# A nanobody against the plasmid maintenance system killer protein

A site made of helices, strands and loops poses several chemical problems at once. Its nonpolar side chains need partners of matching shape, while any polar group that the binder shields from water needs a new hydrogen bond. The plasmid maintenance system killer protein presents such a surface, and the binder here is a nanobody of 122 residues.

Target sequence: MQLKFVTNYLYLLFTDPYFQDKQIGIKATGAYRLIVNYLLSVHRISDLYQASFLNLSQCNDGSGHYSITVNSKCNLIIQIENEQIVLHRLDLQDHQK

Starting nanobody: EVQLVESGGGLVQPGGSLTLSCAASGSDFPIVPMAWYRQAPGKKRELVAGISINGGTRYMDSVKGRFTISRDNAKNSVYLQMNSLRAEDTAVYYCAAVPLINPDELEVKMYWGQGTLVTVSS

Predicted structure:
């Protein structure tokens, strides 16, 4: 699938092995990169819905976006389009959990 | 359009070595992140090794210490040196590149080579 990174941060986090974000840490960065590599390898959107390890779920904010679990503290917010996946941001999970 | 051509696959005995090569061709191919993937029969295609534009490398755990990815930007080429080969390394190996297709929009697409077969068999 074609991907679009909404921010330079998301792009560098994927492409630069030395780029780090202290807030999310090394483990979340590694998981993010694996998820992005998987999304790039997907041939059909239907396969995305069947990949249980993503924990793909629709966001409850009316945006029509989806959430992918990166780790216990971090989600990747995406938009699914006909010919591409748009990577919007990483969200820290709600501390009220 | 980007074309990736792998070479260097073949039949090798366990403990042997192979070097895979991948040449990128096409007009004005930029320096981009490149990687080797592999797909064994009945399994998903998996990342084996990646190399950034700055030369930084990543490896899957099972190949760490045995495989080495490298690049030659002047030749638009990436290499995978495979040592201490095992039966579980048997797969079709794919070169991949992830160029920006629209730098203003940060749009990327993965380009794949045709694959080269590596068979590790006694």

Computation, rather than measurement, supplies all the structures and decides whether a substitution strengthens binding, weakens it or leaves it alone. Each trial modifies the running best, initially the starting nanobody, which cannot be placed on the target with confidence. Numbering is sequential along each chain and follows no antibody scheme. Target residues are labelled as such; all others belong to the nanobody, whose binding loops are CDR1, CDR2 and CDR3.

Trial 1. The L100Y variant's predicted affinity is lower than that of the running best. This CDR3 substitution exchanges leucine for a larger aromatic side chain with a hydroxyl. Neither design has a reliable pose, so contacts cannot explain the loss, and leucine stays.

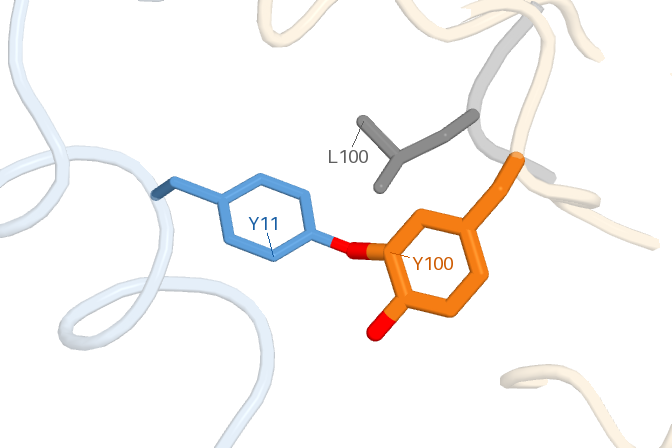
L100Y near target Y11, with the old side chain gray, the new one orange and the target residue blue. Only one of the repeated predictions is pictured each time, with dashes for its possible hydrogen bonds; a bond that most other predictions lack is treated as absent in the text.

Trial 2. On the matter of I101L, predicted binding is essentially unaffected. Moving a branch in this CDR3 side chain preserves its size and nonpolar character, and the binding mode remains uncertain. The substitution is not kept.

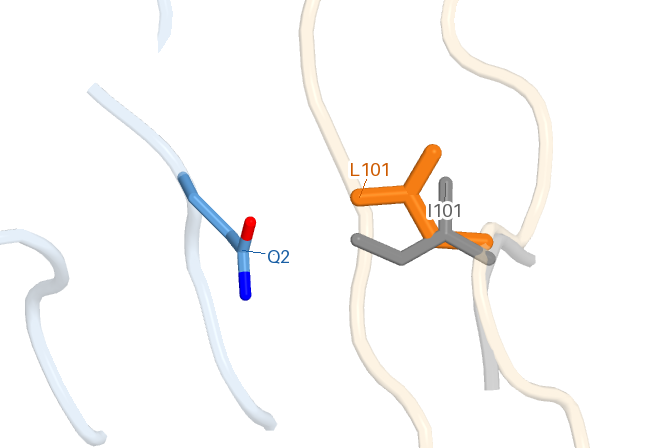
I101L near target Q2.

Trial 3. Versus the running best, P33I is predicted to bind far better. A well-defined complex now appears, with I33 of CDR1 resting against target F14. Isoleucine plausibly offers the aromatic ring a better hydrophobic partner, although removing proline's constraint on the backbone may also help. This variant becomes the running best.

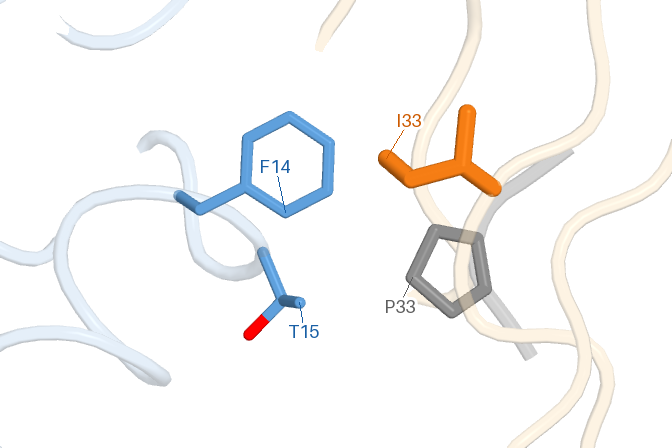
P33I with target F14 and T15.

Trial 4. L106V leaves predicted affinity greatly diminished. In the running best, L106 of CDR3 makes a backbone-to-backbone hydrogen bond with target F5 and lies against target F5, N8 and Y11. With valine, the nanobody no longer has a dependable placement. A shorter side chain, branched nearer the backbone, may fail to fill this space. Leucine is retained.

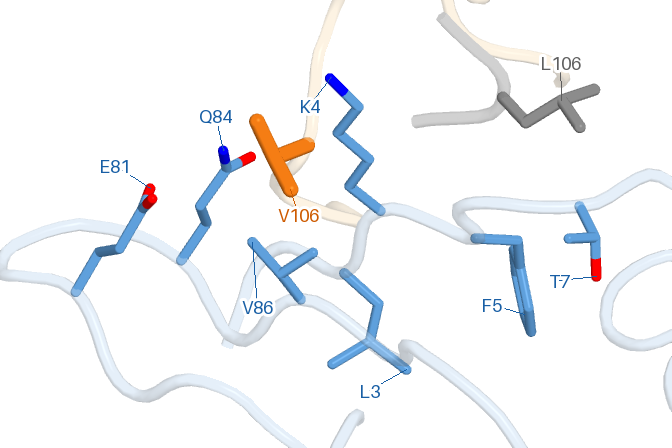
L106V, laid onto the earlier design's pose, among target residues including L3, K4, F5 and T7.

Trial 5. With L106F in place, predicted binding falls. Phenylalanine preserves the backbone bond and leucine's packing partners and adds target T7, while E105 gains packing against target K4. These extra contacts do not account for the decline. Together with the valine result, it suggests that leucine's shape matters more than sheer nonpolar bulk, and L106 remains.

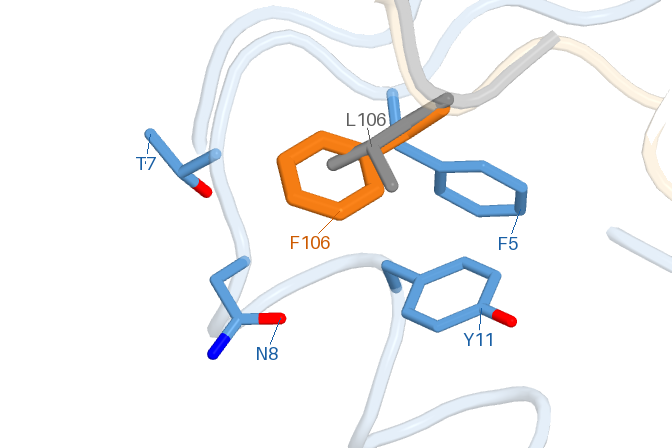
L106F with target F5, T7, N8 and Y11.

Trial 6. The I53R/E107I variant's computed affinity is higher than that of the running best. Position 53 in CDR2 has no persistent target contact before or after. In CDR3, isoleucine trades glutamate's hydrogen bond to target Q2 for packing against that residue and still lies against target K4, whose long aliphatic stem can suit a nonpolar neighbor. Meanwhile S52 and N54 settle against target P17, and N54 also meets target Y18. Neither substitution can be credited alone, and both are carried forward.

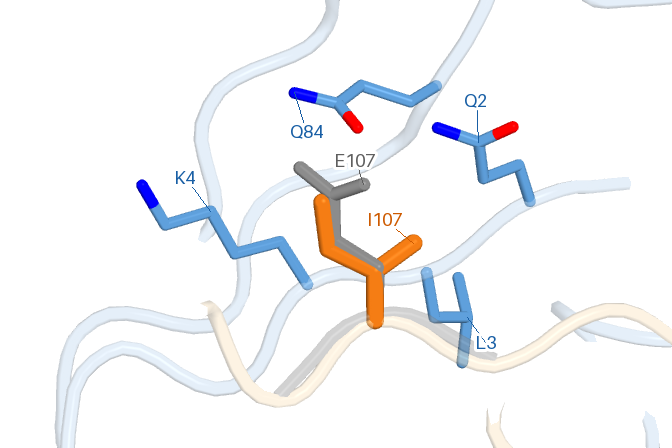
E107I with target Q2, L3, K4 and Q84.

Trial 7. In the case of G56R/R58K, modelled binding suffers. G56 in CDR2 only grazes target P17, whereas arginine bonds to the backbone of target F14 and presses against target P17 and R33. Position 58 shifts from target R33 to target L34, but R56 now puts its own positive charge beside target R33. S52 loses target P17, and N54 loses both its hydrogen bond to target D16 and its contact with target Y18. That disruption may outweigh the gains, and the pair is dropped.

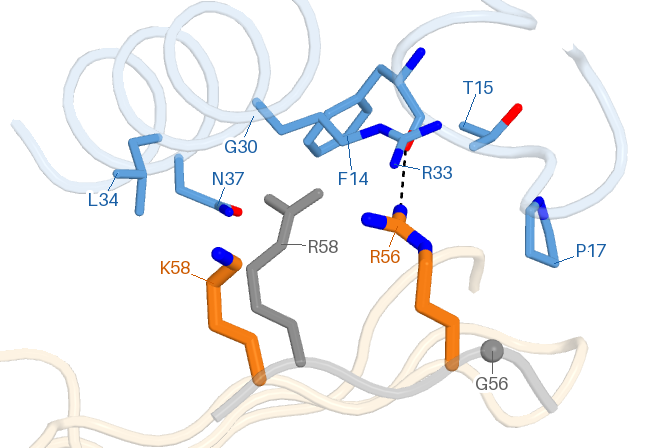
G56R/R58K among target residues including F14, P17, R33 and L34.

Trial 8. Against the running best, I33V/E105W/L106Y/I107Y is expected to bind far worse. V33 and Y107 retain their predecessors' partners, and Y106 adds a contact with target T7 and a hydrogen bond to target N8. Tryptophan, however, replaces the salt bridge between E105 and target K4 with packing alone, and the same S52 and N54 contacts vanish as in trial 7. Lost charge pairing and aromatic crowding are both plausible causes. None of the four is kept.

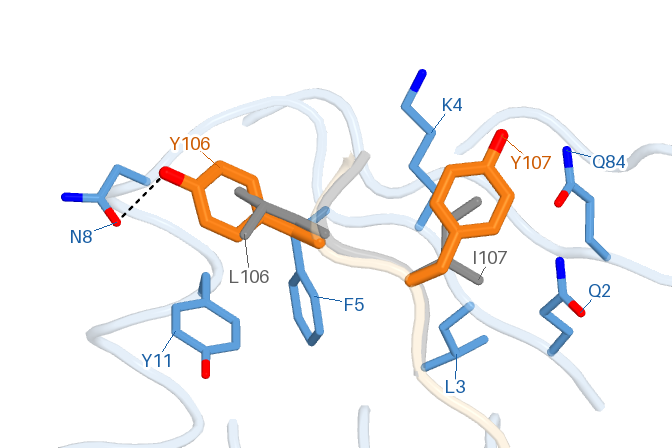
L106Y/I107Y among target residues including Q2, K4, F5, N8 and Y11.

Trial 9. F29S/M110R roughly retains the predicted affinity of the running best. Neither residue at position 29 in CDR1 engages the target consistently. M110 in CDR3 lies against target L40 and S41; arginine keeps the first contact and forms hydrogen bonds with target N37, including its backbone. Elsewhere N54 parts from target P17 and W112 from target S41. Gains and losses may cancel, and the running best is unchanged.

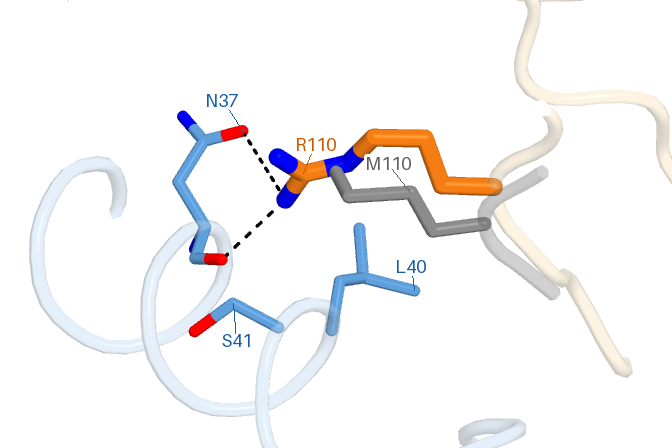
M110R with target N37, L40 and S41.

Trial 10. With R58W/E105T/L106D/I107V in place, computed binding falls sharply. W58 removes a positive charge near target R33, and V107 still meets target Q2 and K4. However, T105 gives up the salt bridge, while D106 loses leucine's backbone bond and packing, probably because a carboxylate suits these aromatic surroundings poorly. CDR3 appears to shift: I101 moves from target Q2 to target Y11, V98 leaves target L40, and K109 leaves target Q2. The set is discarded, with no single cause isolated.

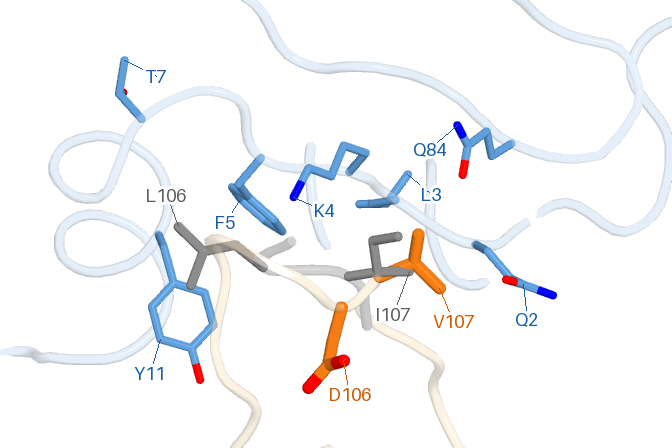
L106D/I107V among target residues including Q2, K4, F5 and Y11.

Trial 11. The R58Y/E105M/I107Q/V108S variant's predicted affinity is far lower than that of the running best. Beforehand, R58 lies by target R33, E105 pairs with target K4, and I107 covers target Q2 and K4. V108 bonds through its backbone to that of target L3 and touches target F5. The variant has no trustworthy pose, so its contacts are unknown. Removing a charge and two nonpolar, strand-favoring residues may undo the backbone pairing. The variant is set aside.

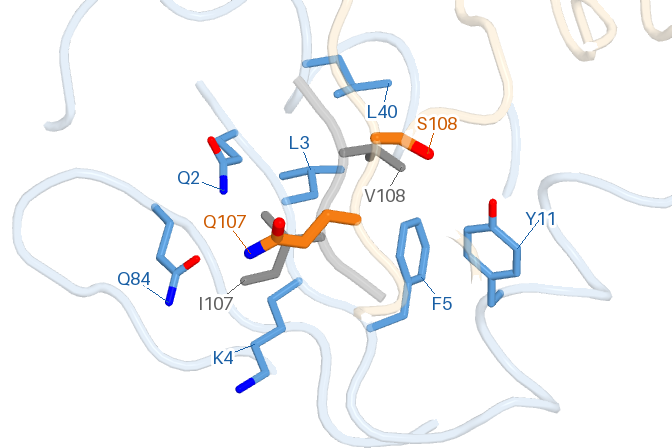
I107Q/V108S among target residues including Q2, L3, K4 and F5.

Trial 12. As for G56F, predicted binding suffers. The ring reaches target P17 and R33, where glycine makes hardly any contact, but S52 separates from target P17 and N54 from target D16 and Y18. Because this happens without added charge, bulk or reduced backbone freedom seems sufficient to disturb CDR2. Glycine stays.

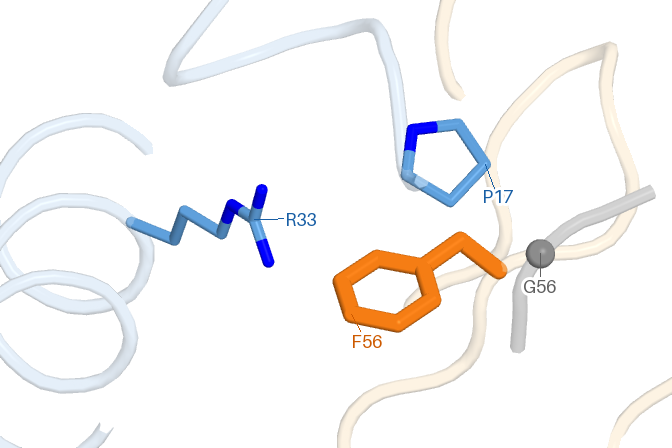
G56F with target P17 and R33.

Trial 13. Versus the running best, S52H/N54Y is modelled as binding worse. Histidine maintains serine's contact with target P17, and also touches target T15 and bonds to its backbone. Tyrosine forfeits asparagine's hydrogen bond to target D16 and its packing against target P17 and Y18, merely brushing the latter. This target loop may favor compact partners, and neither substitution is adopted.

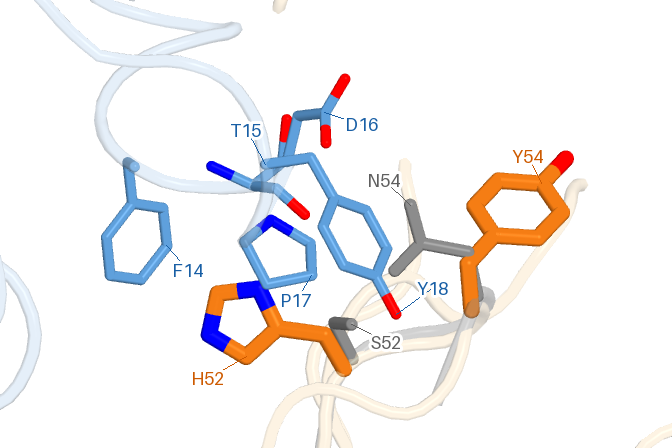
S52H/N54Y with target F14, T15, D16, P17 and Y18.

Trial 14. P30S/S52A/P99A/M110R improves predicted affinity over the running best. Positions 30 and 99 have no lasting target contact in either form, and A52 meets target P17 as serine does. The hydrogen bonds from R110 to target N37 reappear, along with the losses seen in trial 9. Since that trial is neutral, arginine cannot simply take the credit; replacing the prolines may help the loops settle, or alanine may better suit target P17. All four substitutions enter the running best.

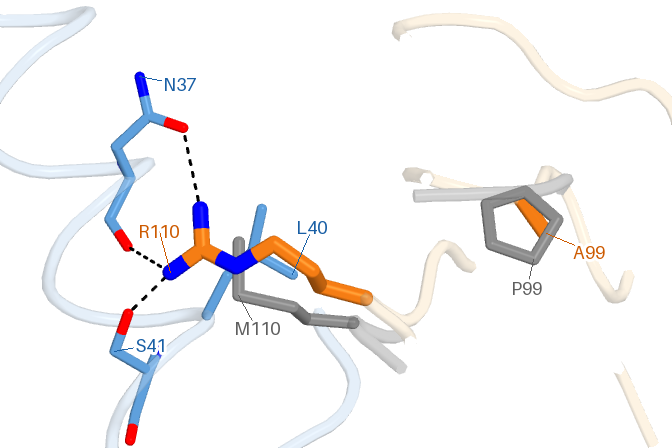
P99A/M110R with target N37, L40 and S41.

Trial 15. With G56V in place, expected binding falls. Valine turns glycine's glancing approach to target P17 and Y18 into firm contact, but N54 loses its hydrogen bond to target D16. Added packing again seems a poor exchange for the loop geometry that glycine permits, and G56 is retained.

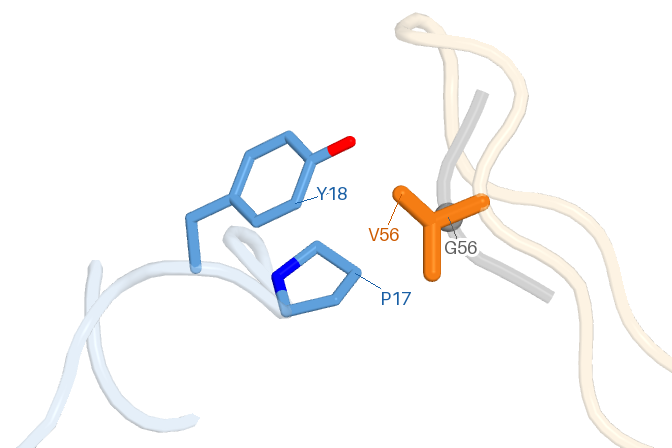
G56V with target P17 and Y18.

Trial 16. The A52S/G55L/G56F/K109F variant's modelled affinity is lower than that of the running best. S52 still meets target P17, while L55 loses glycine's faint contact with target Y18. F56 lies against target P17 and Y18, and F109 adds target M1 to lysine's partner, target Q2. The contacts offer no clear explanation, though the result agrees with the other replacements of G56. The set is not carried forward.

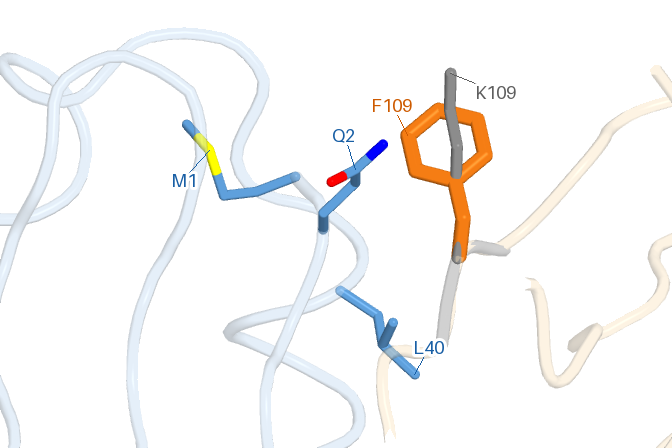
K109F with target M1, Q2 and L40.

Trial 17. On the matter of V108I, computed binding is about the same. Isoleucine preserves the backbone bond to target L3 and the contact with target F5, and extends to target F14 and L40. There seems to be room for the extra carbon but little reward for it, so valine stays.

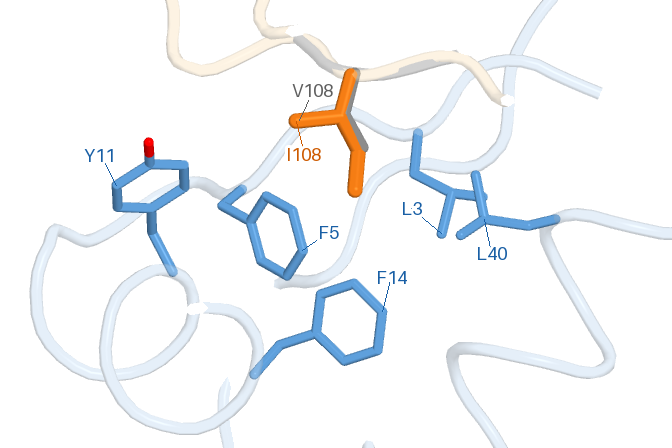
V108I with target L3, F5, Y11, F14 and L40.

Trial 18. Compared with the running best, R58Q is predicted to bind about equally well. By now R58 only skims target L34, and glutamine finds no regular partner. The position appears peripheral in this design, and arginine remains.

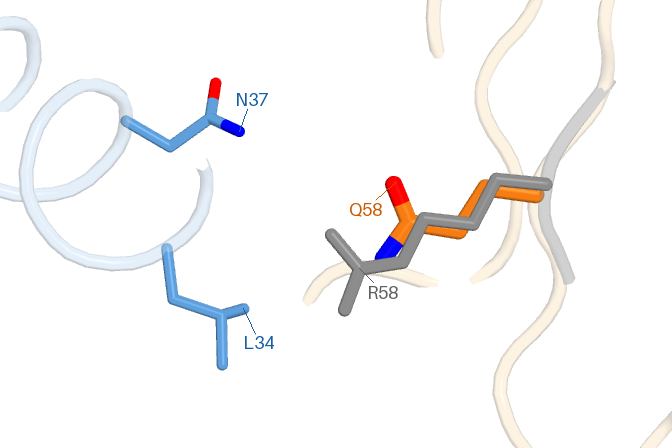
R58Q with target L34 and N37.

Trial 19. G56S/R110N leaves predicted affinity greatly diminished. Serine contacts target P17 and bonds to target Y18, but N54 again loses its bond to target D16, and R58 approaches the like charge of target R33. N110 still touches target L40 but lacks arginine's hydrogen bonds to target N37, presumably for want of reach. Either substitution could contribute, and neither is kept.

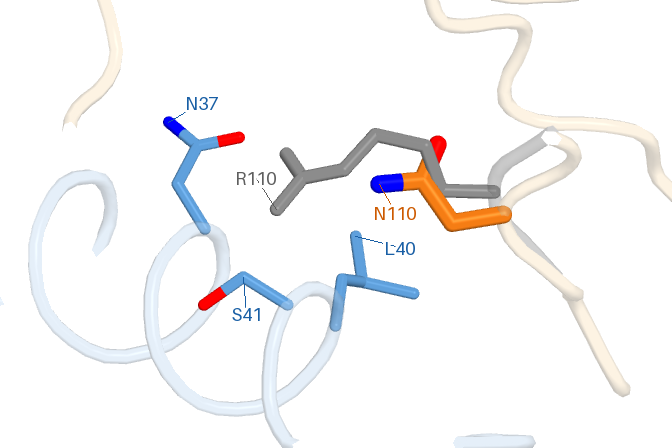
R110N with target N37, L40 and S41.

The best design overall comes from trial 14 and carries P30S/P33I/S52A/I53R/P99A/E107I/M110R. It is predicted to bind far better than the starting nanobody, with a confidently modelled interface.

Final nanobody: EVQLVESGGGLVQPGGSLTLSCAASGSDFSIVIMAWYRQAPGKKRELVAGIARNGGTRYMDSVKGRFTISRDNAKNSVYLQMNSLRAEDTAVYYCAAVALINPDELIVKRYWGQGTLVTVSS

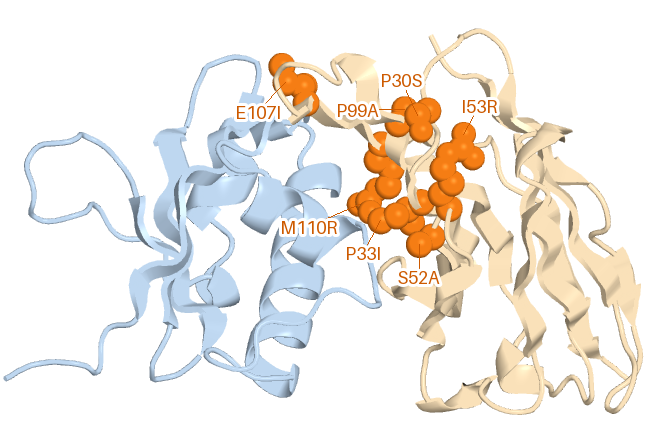
The whole final complex, with the target pale blue, the nanobody pale orange and the side chains that differ from the start as orange spheres.

The predictions favor a CDR3 that pairs its backbone with target L3 and F5 through positions 108 and 106. Leucine is the preferred residue among those tried at 106, while 108 accepts valine or isoleucine. The favored design also has an acidic residue at 105 facing target K4, isoleucine at 107 across target Q2 and K4, and a long hydrogen-bond donor at 110 for target N37, although these positions are varied only in combinations. V98 and L100 add nonpolar contact with target L40 and Y11, respectively.

Outside CDR3, the predictions favor isoleucine at 33 against target F14, the clearest single gain. At the loop around target P17 they favor a compact CDR2, with a small residue at 52, asparagine at 54 to bond with target D16, and glycine at 56. They argue against giving 56 a side chain, making 106 shorter, aromatic or charged, and replacing several residues from 105 to 108 at once.